User: What surface does this antibody Fv cover on histidine triad nucleotide-binding protein?

Target: MQNKHLFTIILIFQFLVGFAQSKEYQAKKERKIKQGSVFTKIIKKELPATILYEDKDVIAFLPIRLQSKVHVLIVPKKEIPTINDINEKDAMLLGKLFLVAKKIAKEKGVAETGYRLSMNINEDAGQSVFHLHMHLLGGEKLGPMVQINK

Starting design: VH: EVQLVQSGAEVKKPGASVKVSCKASGYTITNFWTHWVRQAPGQGLEWIGGIWIERGKEKYRQKFQGRVTMTADTSTSTVYMELSSLRSEDTAVYYCARLSYVVTPGDEAVFFDVWGQGTLVTVSS VL: DVQVTQSPSSLSASVGDRVTITCRSSQSIEGNKDYWGLSWYLHKPGKAPQLLIYEVSKRASGVPDRFSGSGSGTDFTLTISSLQPEDFATYYCMQLGAKSTTFGQGTKVEIK

The two are predicted to dock like this:
């Protein structure tokens, strides 16, 4: 009897002691969402970018500082802060990001040699732009998927 | 290397115009805002305005509206700022600057990353 | 338009001193859609301005670790932890906005 209640309390405590973002990061995230992002300025044509693809739903452009020989940002025009903020009606839009990635990978000559598609969500992944976006990286051997800094 | 090189010093009379050039190298000028900032003797930095040539977009500080024109020649990678109806208070060092941004993991910002060396414009009777 | 005020307007310091410069904006950066950035620039006579700090606290490439920025809302600080001979210059904070850009009046750091 007593072990059943203790096990239940331990299980509830384990669910409540999940990973959490720092207070500083959460405050910065909330501020940046309200302000709008650099990507919103590019979509609204207030800030320039080298655009590689654009339609009514998606824009793809070069970052100013490349992380690999091929590096493209693929961005839905809808302002969605993170993947945690999507809903089921966004499924077609999200699928379109991968179709644009396929097209760009072929145009950039990395379809056969290989490329990485990457999204960073929240603090542990290093997200700093709270407008959903996908990195396409390639054109050279890429490092490990993860390298934990100490 | 990304550089901005400006035209040489100018001496003008009141009521004249001056056209300062800003030649860019190491990047494509149509892909960035170019802004202009001046510093009068004994004063701080003062923003004048900016231009984004590809979209034909311009911003000007209110006090310069109607006296300043910004243009470019993409074949020579040069941005120009022309200030008309010069007065003695327009005596200053004029700087061009590139507006840039970063969007890397952990970093998102907009700032002036590259500046020209400055052009002294002297307006005297 | 945004007003940006620096304090002090000038200061005298010795090599090795900690220097603190403050910047106050008339418009908070918190949730402000017209806000594009807050940065600090170093300016020496006869030289172009040089970016030191962008987005409140990020050091520009090649800027020594002795320079740091902080702040939120309307109040921002540039700190030089141990002043070096090459640090005697005028320092400007700047608020970049969607419609206009405003520099503070500058803080001249002089050798004591």
């Amino acid at each position: 009897m007593q072990n059943k209640h203790l096990f239940t309390i331990i299980l509830i405590f384990q669910f409540l002691v999940g990973f959490a973002q720092s207070k500083e990061y959460q405050a910065k995230k909330e501020r940046k969402i309200k302000q709008g992002s650099v990507f919103t300025k590019i979509i609204k044509k207030e800030l320039p970018a080298t655009i590689l693809y654009e339609d009514k739903d998606v824009i793809a452009f070069l970052p100013i500082r490349l992380q690999s020989k091929v590096h493209v940002l693929i961005v839905p025009k809808k302002e969605i802060p993170t993947i945690n903020d999507i809903n089921e009606k966004d499924a077609m839009l999200l699928g379109k990001l991968f179709l644009v990635a396929k097209k760009i990978a072929k145009e950039k000559g990395v379809a056969e040699t290989g490329y990485r598609l990457s999204m960073n969500i929240n603090e542990d992944a290093g997200q700093s732009v709270f407008h959903l976006h996908m990195h396409l990286l390639g054109g050279e051997k890429l490092g490990p998927m993860v390298q934990i800094n100490k | 290397e990304v550089q901005l090189v400006q035209s040489g010093a100018e001496v003008k009379k009141p009521g004249a115009s001056v056209k300062v050039s800003c030649k860019a190298s190491g990047y494509t000028i149509t892909n960035f805002w170019t802004h202009w900032v001046r510093q009068a003797p004994g004063q701080g930095l003062e923003w004048i305005g900016g231009i984004w040539i590809e979209r034909g977009k311009e911003k000007y500080r209110q006090k310069f509206q109607g006296r300043v024109t910004m243009t470019a020649d993409t074949s020579t990678s040069t941005v120009y700022m022309e200030l008309s109806s010069l007065r003695s208070e327009d005596t200053a060092v004029y700087y061009c600057a590139r507006l840039s941004y970063v969007v890397t993991p952990g970093d998102e910002a907009v700032f002036f990353d590259v500046w020209g060396q400055g052009t002294l414009v002297t307006v005297s009777s | 338009d945004v007003q940006v005020t620096q304090s002090p307007s000038s200061l005298s310091a010795s090599v090795g001193d900690r220097v603190t410069i403050t910047c106050r904006s008339s418009q908070s950066i918190e949730g402000n859609k017209d806000y594009w950035g807050l940065s600090w620039y170093l300016h020496k006579p006869g030289k172009a301005p040089q970016l030191l700090i962008y987005e409140v606290s990020k050091r520009a490439s090649g800027v020594p670790d002795r320079f740091s920025g902080s702040g939120s809302g309307t109040d921002f600080t540039l700190t030089i932890s141990s002043l070096q001979p090459e640090d005697f210059a005028t320092y400007y904070c700047m608020q970049l906005g969607a419609k206009s850009t405003t520099f503070g009046q500058g803080t001249k750091v002089e050798i004591k």

Expert: It covers a lysine-rich, largely helical stretch from Lys28 to Lys44, the following loop through Thr50, and loops around Ile64 and Ser128. All structures and binding effects here are computer predictions, not measurements. Binder residues are marked HC (heavy chain) or LC (light chain), and unmarked residues are the target's. Numbering runs sequentially along each chain.

User: What happens with HC Y101D plus LC Y35V?

Expert: Predicted binding is greatly reduced. In the baseline, HC Tyr101 lies against Val38, Ile42, Leu47 and Ile64, while LC Tyr35 touches Gln35. This candidate cannot be placed reliably, so its contacts are unknown. A carboxylate probably suits that hydrophobic patch poorly, though either replacement could contribute.

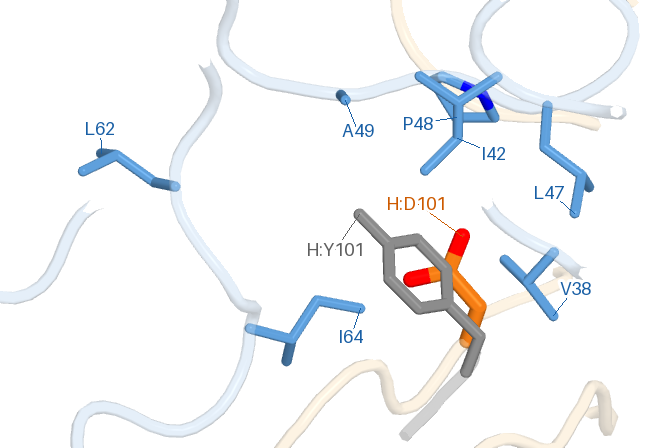
HC Y101D, old side chain gray and new orange, with target residues including Val38, Ile42, Leu47 and Ile64 in blue. Throughout, dashed lines are the polar contacts of just the one model drawn; a bond that most other predictions lack is treated as absent in the text.

User: And LC K33R?

Expert: Predicted binding is essentially unchanged, so the baseline stays. Arginine keeps lysine's contact with Gln35, adding a salt bridge to Glu79 and hydrogen bonds to the Ile33 and Lys34 backbones. Its closeness to positive Lys44, and contacts lost elsewhere, may offset those gains.

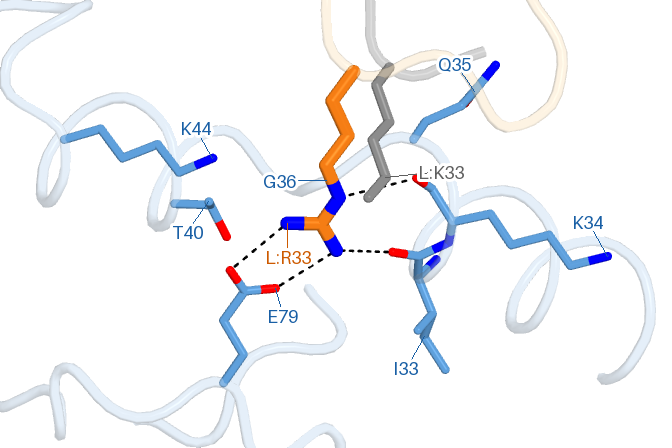
LC K33R with target Ile33, Lys34, Gln35, Lys44 and Glu79.

User: What about HC N31V with HC R55Y?

Expert: Predicted affinity decreases. HC Tyr55 still rests against Lys45, without arginine's like charge, but HC Val31 cannot make asparagine's hydrogen bond to Thr50. The LC Glu55 salt bridge to Lys32 also disappears. Which replacement is responsible is unclear.

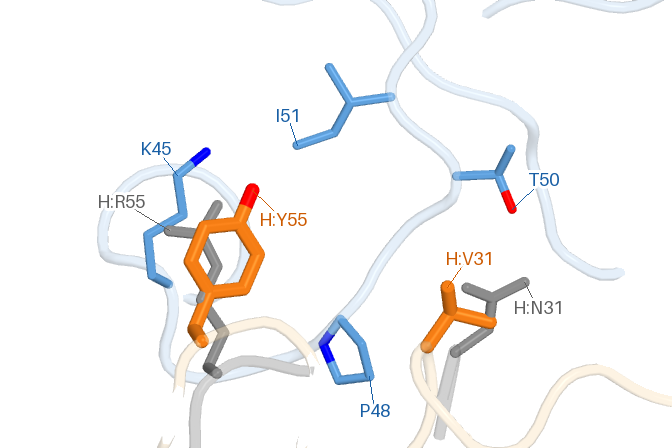
HC R55Y and N31V with target Lys45, Pro48 and Thr50.

User: How does HC E108D fare with LC G31N, N32K and W36F?

Expert: This candidate is predicted to impair binding severely. HC Asp108 keeps glutamate's contacts and pairs with Lys32, while LC positions 31 and 32 remain peripheral. LC Phe36 trades Glu46 for Leu47, and the HC CDR3 loop loses hydrogen bonds to Gly126 and Ser128. The shorter side chains may shift how the loops sit.

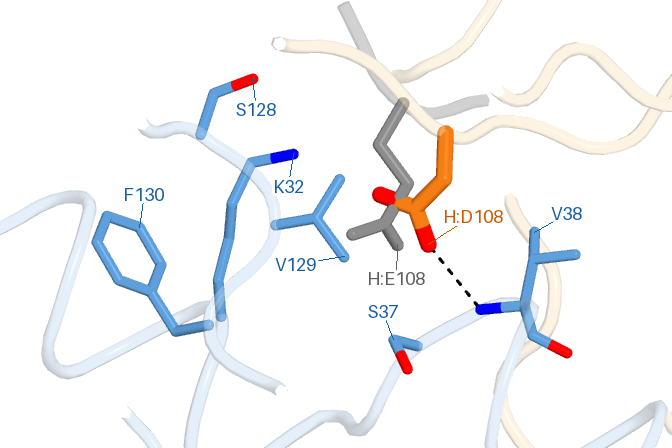
HC E108D with target Lys32, Ser37, Val38 and Val129.

User: What does HC Y101H do?

Expert: Predicted binding is reduced. Histidine retains Val38 and Ile64 but loses Ile42 and Leu47, suggesting that a smaller, more polar ring covers this hydrophobic patch less well.

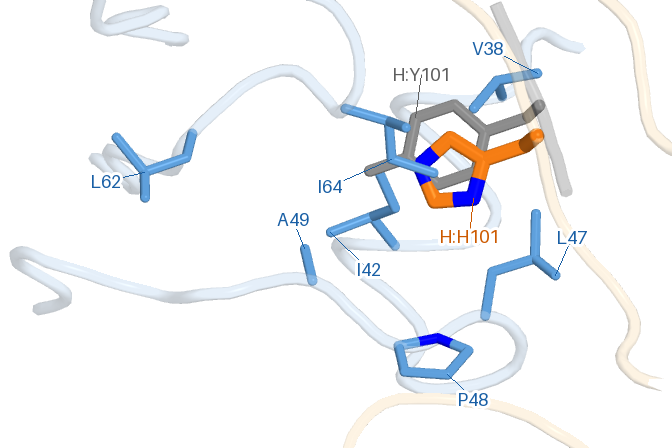
HC Y101H with target Val38, Ile42, Leu47 and Ile64.

User: And HC P105D with HC E108R?

Expert: The pair lowers predicted affinity. HC Glu108 fits against Ser37, Val38 and Val129 and hydrogen-bonds to the Val38 backbone; arginine leaves all of these for Gln35. A positive side chain probably fits poorly at the start of a helix, where backbone amides favor acceptors. HC position 105 only grazes the target either way.

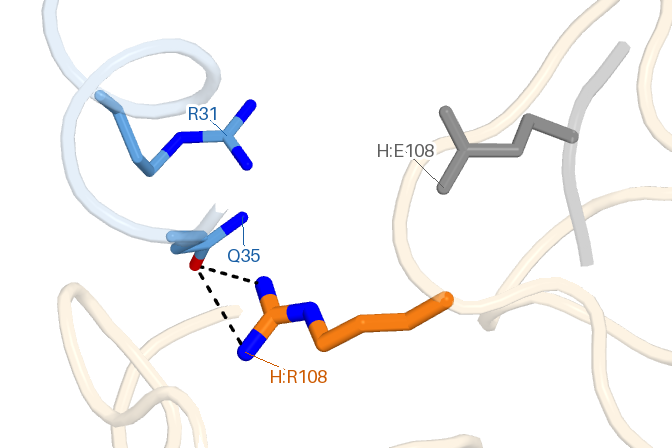
HC E108R with target Arg31 and Gln35, the old binder superimposed on the new pose.

User: What about LC W36Y?

Expert: It is predicted to impair binding. Tryptophan lies against Lys41 and Glu46; tyrosine keeps Lys41, touches Leu47 and hydrogen-bonds to Glu46, while LC Ile29 loses its backbone bond to Gln35. The new bond apparently cannot make up for tryptophan's broader ring.

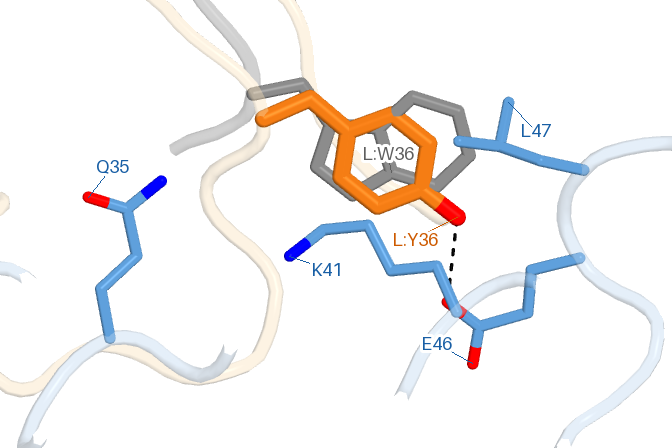
LC W36Y with target Gln35, Lys41, Glu46 and Leu47.

User: And LC W36Q?

Expert: Predicted affinity decreases sharply. Glutamine keeps only Lys41, and HC contacts with Leu47, Pro48 and Val129 are lost. Taken with tyrosine and phenylalanine, this suggests that a large aromatic surface matters here.

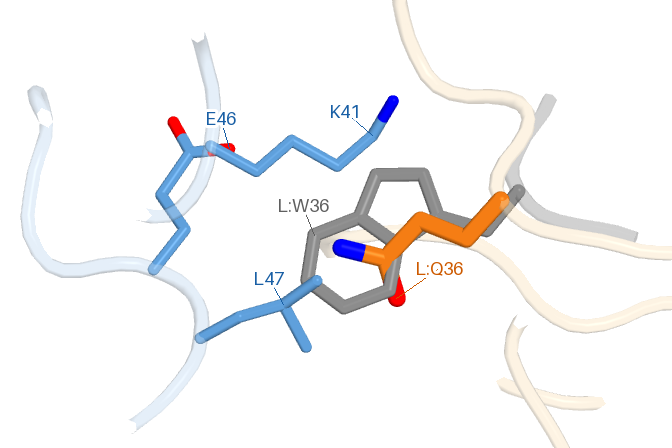
LC W36Q with target Lys41, Glu46 and Leu47.

User: How about HC N31R, Y101F and E108D with LC E30D?

Expert: Predicted binding is much reduced. HC Arg31 loses the Thr50 hydrogen bond, HC Phe101 loses Leu47, and LC Asp30 loses the Arg31 salt bridge. HC Asp108 gains a bridge to Lys32 but leaves Ser37. Several small losses may add up, even though most of these replacements are conservative.

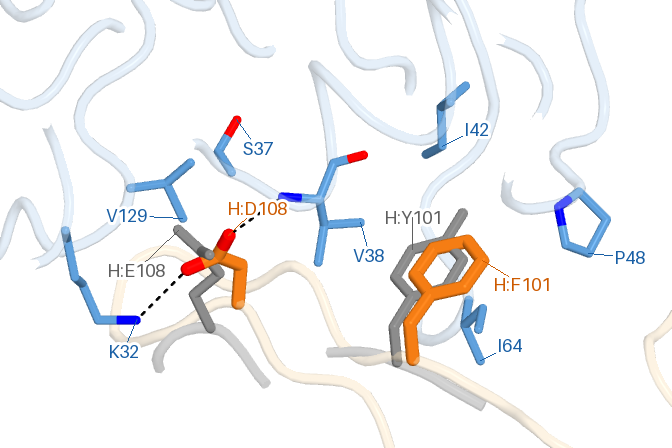
HC Y101F and E108D with target Lys32, Val38, Ile42, Ile64 and Val129.

User: What does HC E108S do?

Expert: Predicted affinity decreases. Serine still touches Val38 and Val129 but loses Ser37 and the bond to the Val38 backbone. Its loop also loses bonds to Gly126 and Ser128, so glutamate's reach and charge plausibly help anchor it.

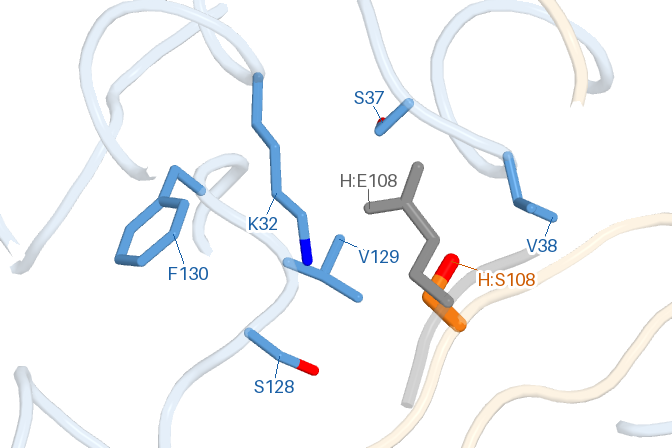
HC E108S with target Ser37, Val38, Ser128 and Val129.

User: And HC E58T with HC V110I?

Expert: Predicted binding is improved, and both replacements enter the baseline. HC Val110 touches Leu47, whereas the larger isoleucine reaches Val38 and Lys41, perhaps filling the space beside the helix better. HC position 58 has no lasting target contact before or after, though an indirect contribution remains possible.

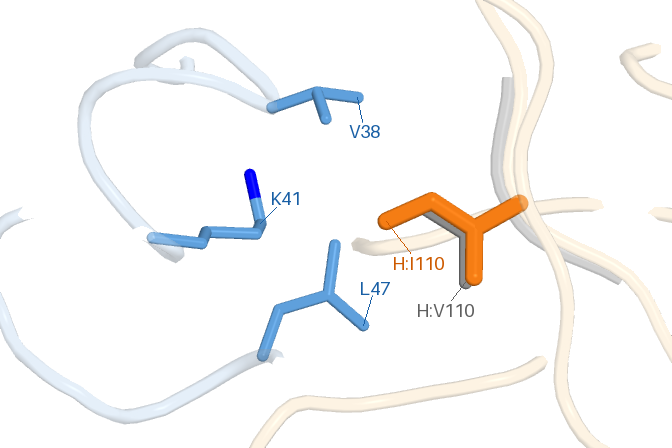
HC V110I with target Val38, Lys41 and Leu47.

User: What about HC T104E?

Expert: Predicted affinity increases over the new baseline, and this replacement is carried forward. Threonine offers only a backbone hydrogen bond to Ser128. Glutamate lies along Gln127 and Ser128, bonding to Asn120, His133, His135 and the Ser128 and Val129 backbones. This pocket is rich in hydrogen-bond donors, which likely suits a carboxylate.

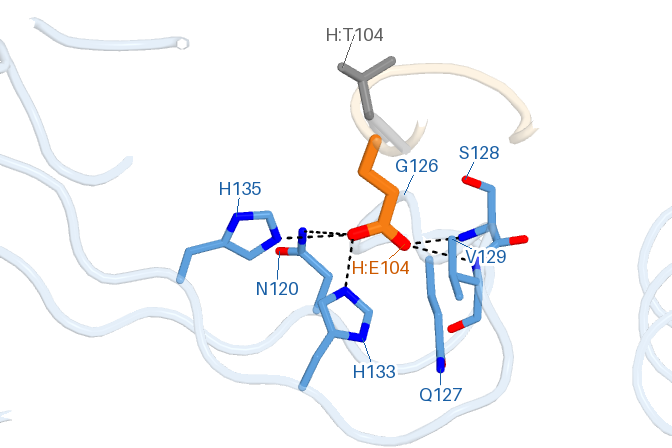
HC T104E with target Asn120, Ser128, Val129, His133 and His135.

User: How do HC Y101K, E104S, G106F and D107S fare together?

Expert: They are predicted to impair binding strongly. HC Lys101 bonds to the Pro48 backbone but loses Val38 and Leu47. HC Ser104 gives up the pocket's hydrogen bonds, and HC Ser107 loses a salt bridge to Lys28. HC Phe106 keeps its backbone bond to Ser128, so the other replacements seem likelier causes.

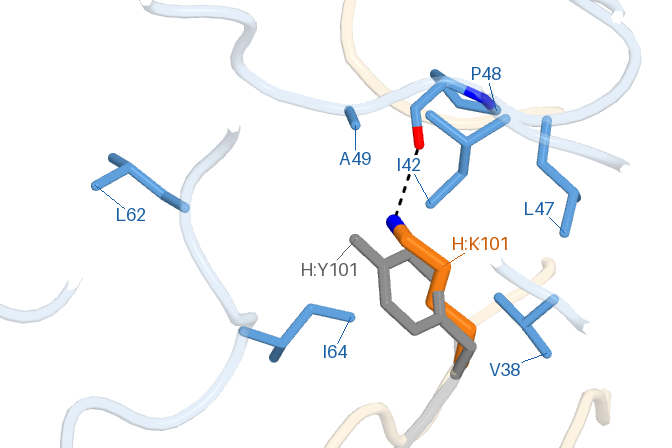
HC Y101K with target Val38, Ile42, Leu47, Pro48 and Ile64.

User: And HC N31L, W52Y and R55Q with LC E30Y?

Expert: Predicted binding is about the same, and none is kept. HC Tyr52 covers Lys45 through Pro48 as tryptophan does. HC Leu31 and LC Tyr30 still touch Thr50 and Arg31, respectively, but lose their polar bonds. HC Gln55 removes a positive charge beside Lys45, which may compensate.

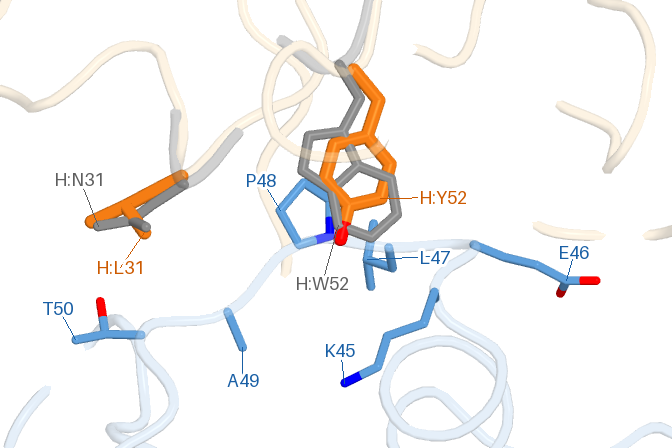
HC W52Y and N31L with target Lys45 through Thr50.

User: What about HC G106Y with LC K33R, Y35F and K58T?

Expert: This candidate is predicted to improve binding and becomes the baseline. HC Tyr106 keeps the backbone bond to Ser128 and adds a ring against Arg65. LC Arg33 pairs with Glu79, LC Phe35 meets Gln35 through a backbone bond instead of packing, and LC Thr58 removes a like charge near Lys28. LC K33R alone is neutral in the starting design, so the others may matter more, but none is isolated.

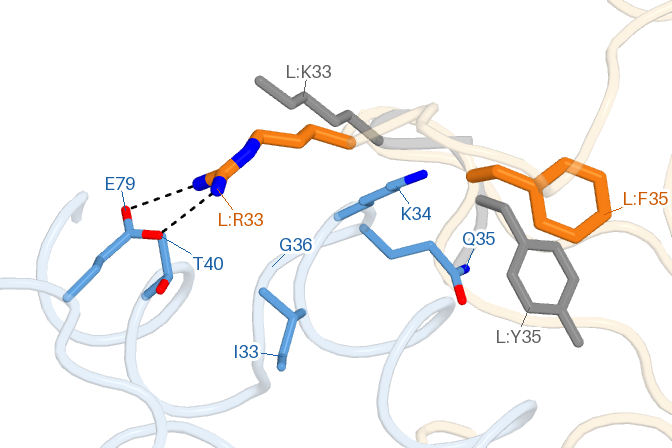
LC K33R and Y35F with target Lys34, Gln35 and Glu79.

User: Which design is best overall?

Expert: This latest baseline, whose predicted binding is greatly improved over the start. It carries HC E58T, T104E, G106Y and V110I, plus LC K33R, Y35F and K58T, and its interface is modelled with confidence.

Final design: VH: EVQLVQSGAEVKKPGASVKVSCKASGYTITNFWTHWVRQAPGQGLEWIGGIWIERGKTKYRQKFQGRVTMTADTSTSTVYMELSSLRSEDTAVYYCARLSYVVEPYDEAIFFDVWGQGTLVTVSS VL: DVQVTQSPSSLSASVGDRVTITCRSSQSIEGNRDFWGLSWYLHKPGKAPQLLIYEVSTRASGVPDRFSGSGSGTDFTLTISSLQPEDFATYYCMQLGAKSTTFGQGTKVEIK

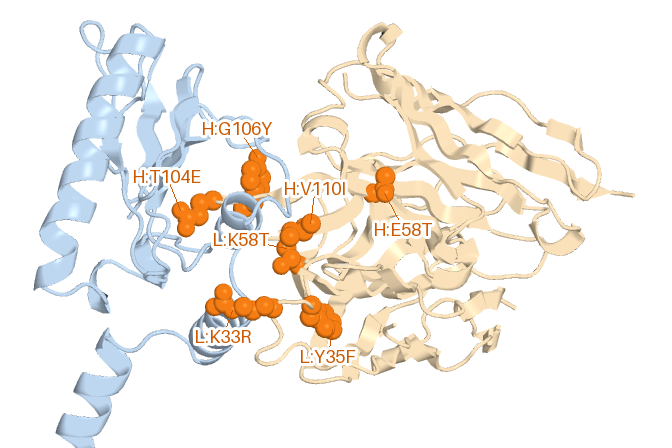
The whole final complex, target pale blue and binder pale orange, with side chains that differ from the start as orange spheres.

User: What does this target want from a binder?

Expert: The predictions favor large aromatics at two sites: HC Tyr101 on the hydrophobic patch of Val38, Ile42, Leu47 and Ile64, and LC Trp36 against Lys41 and Glu46. They also favor long acidic side chains that reach hydrogen-bond donors: HC Glu108 at the Val38 backbone, and HC Glu104 at His133, His135 and the Ser128 loop.

Less certainly, because they come in combinations, they favor isoleucine at HC 110, tyrosine at HC 106 against Arg65, and a neutral residue at LC 58 near Lys28.

They argue against smaller or charged residues at HC 101, smaller side chains at LC 36, and shortening either glutamate or making HC 108 positive. At HC 101, HC 108 and LC 36, even candidates that gain a hydrogen bond or salt bridge lose predicted affinity, so preserving the fit appears to matter more than adding a contact.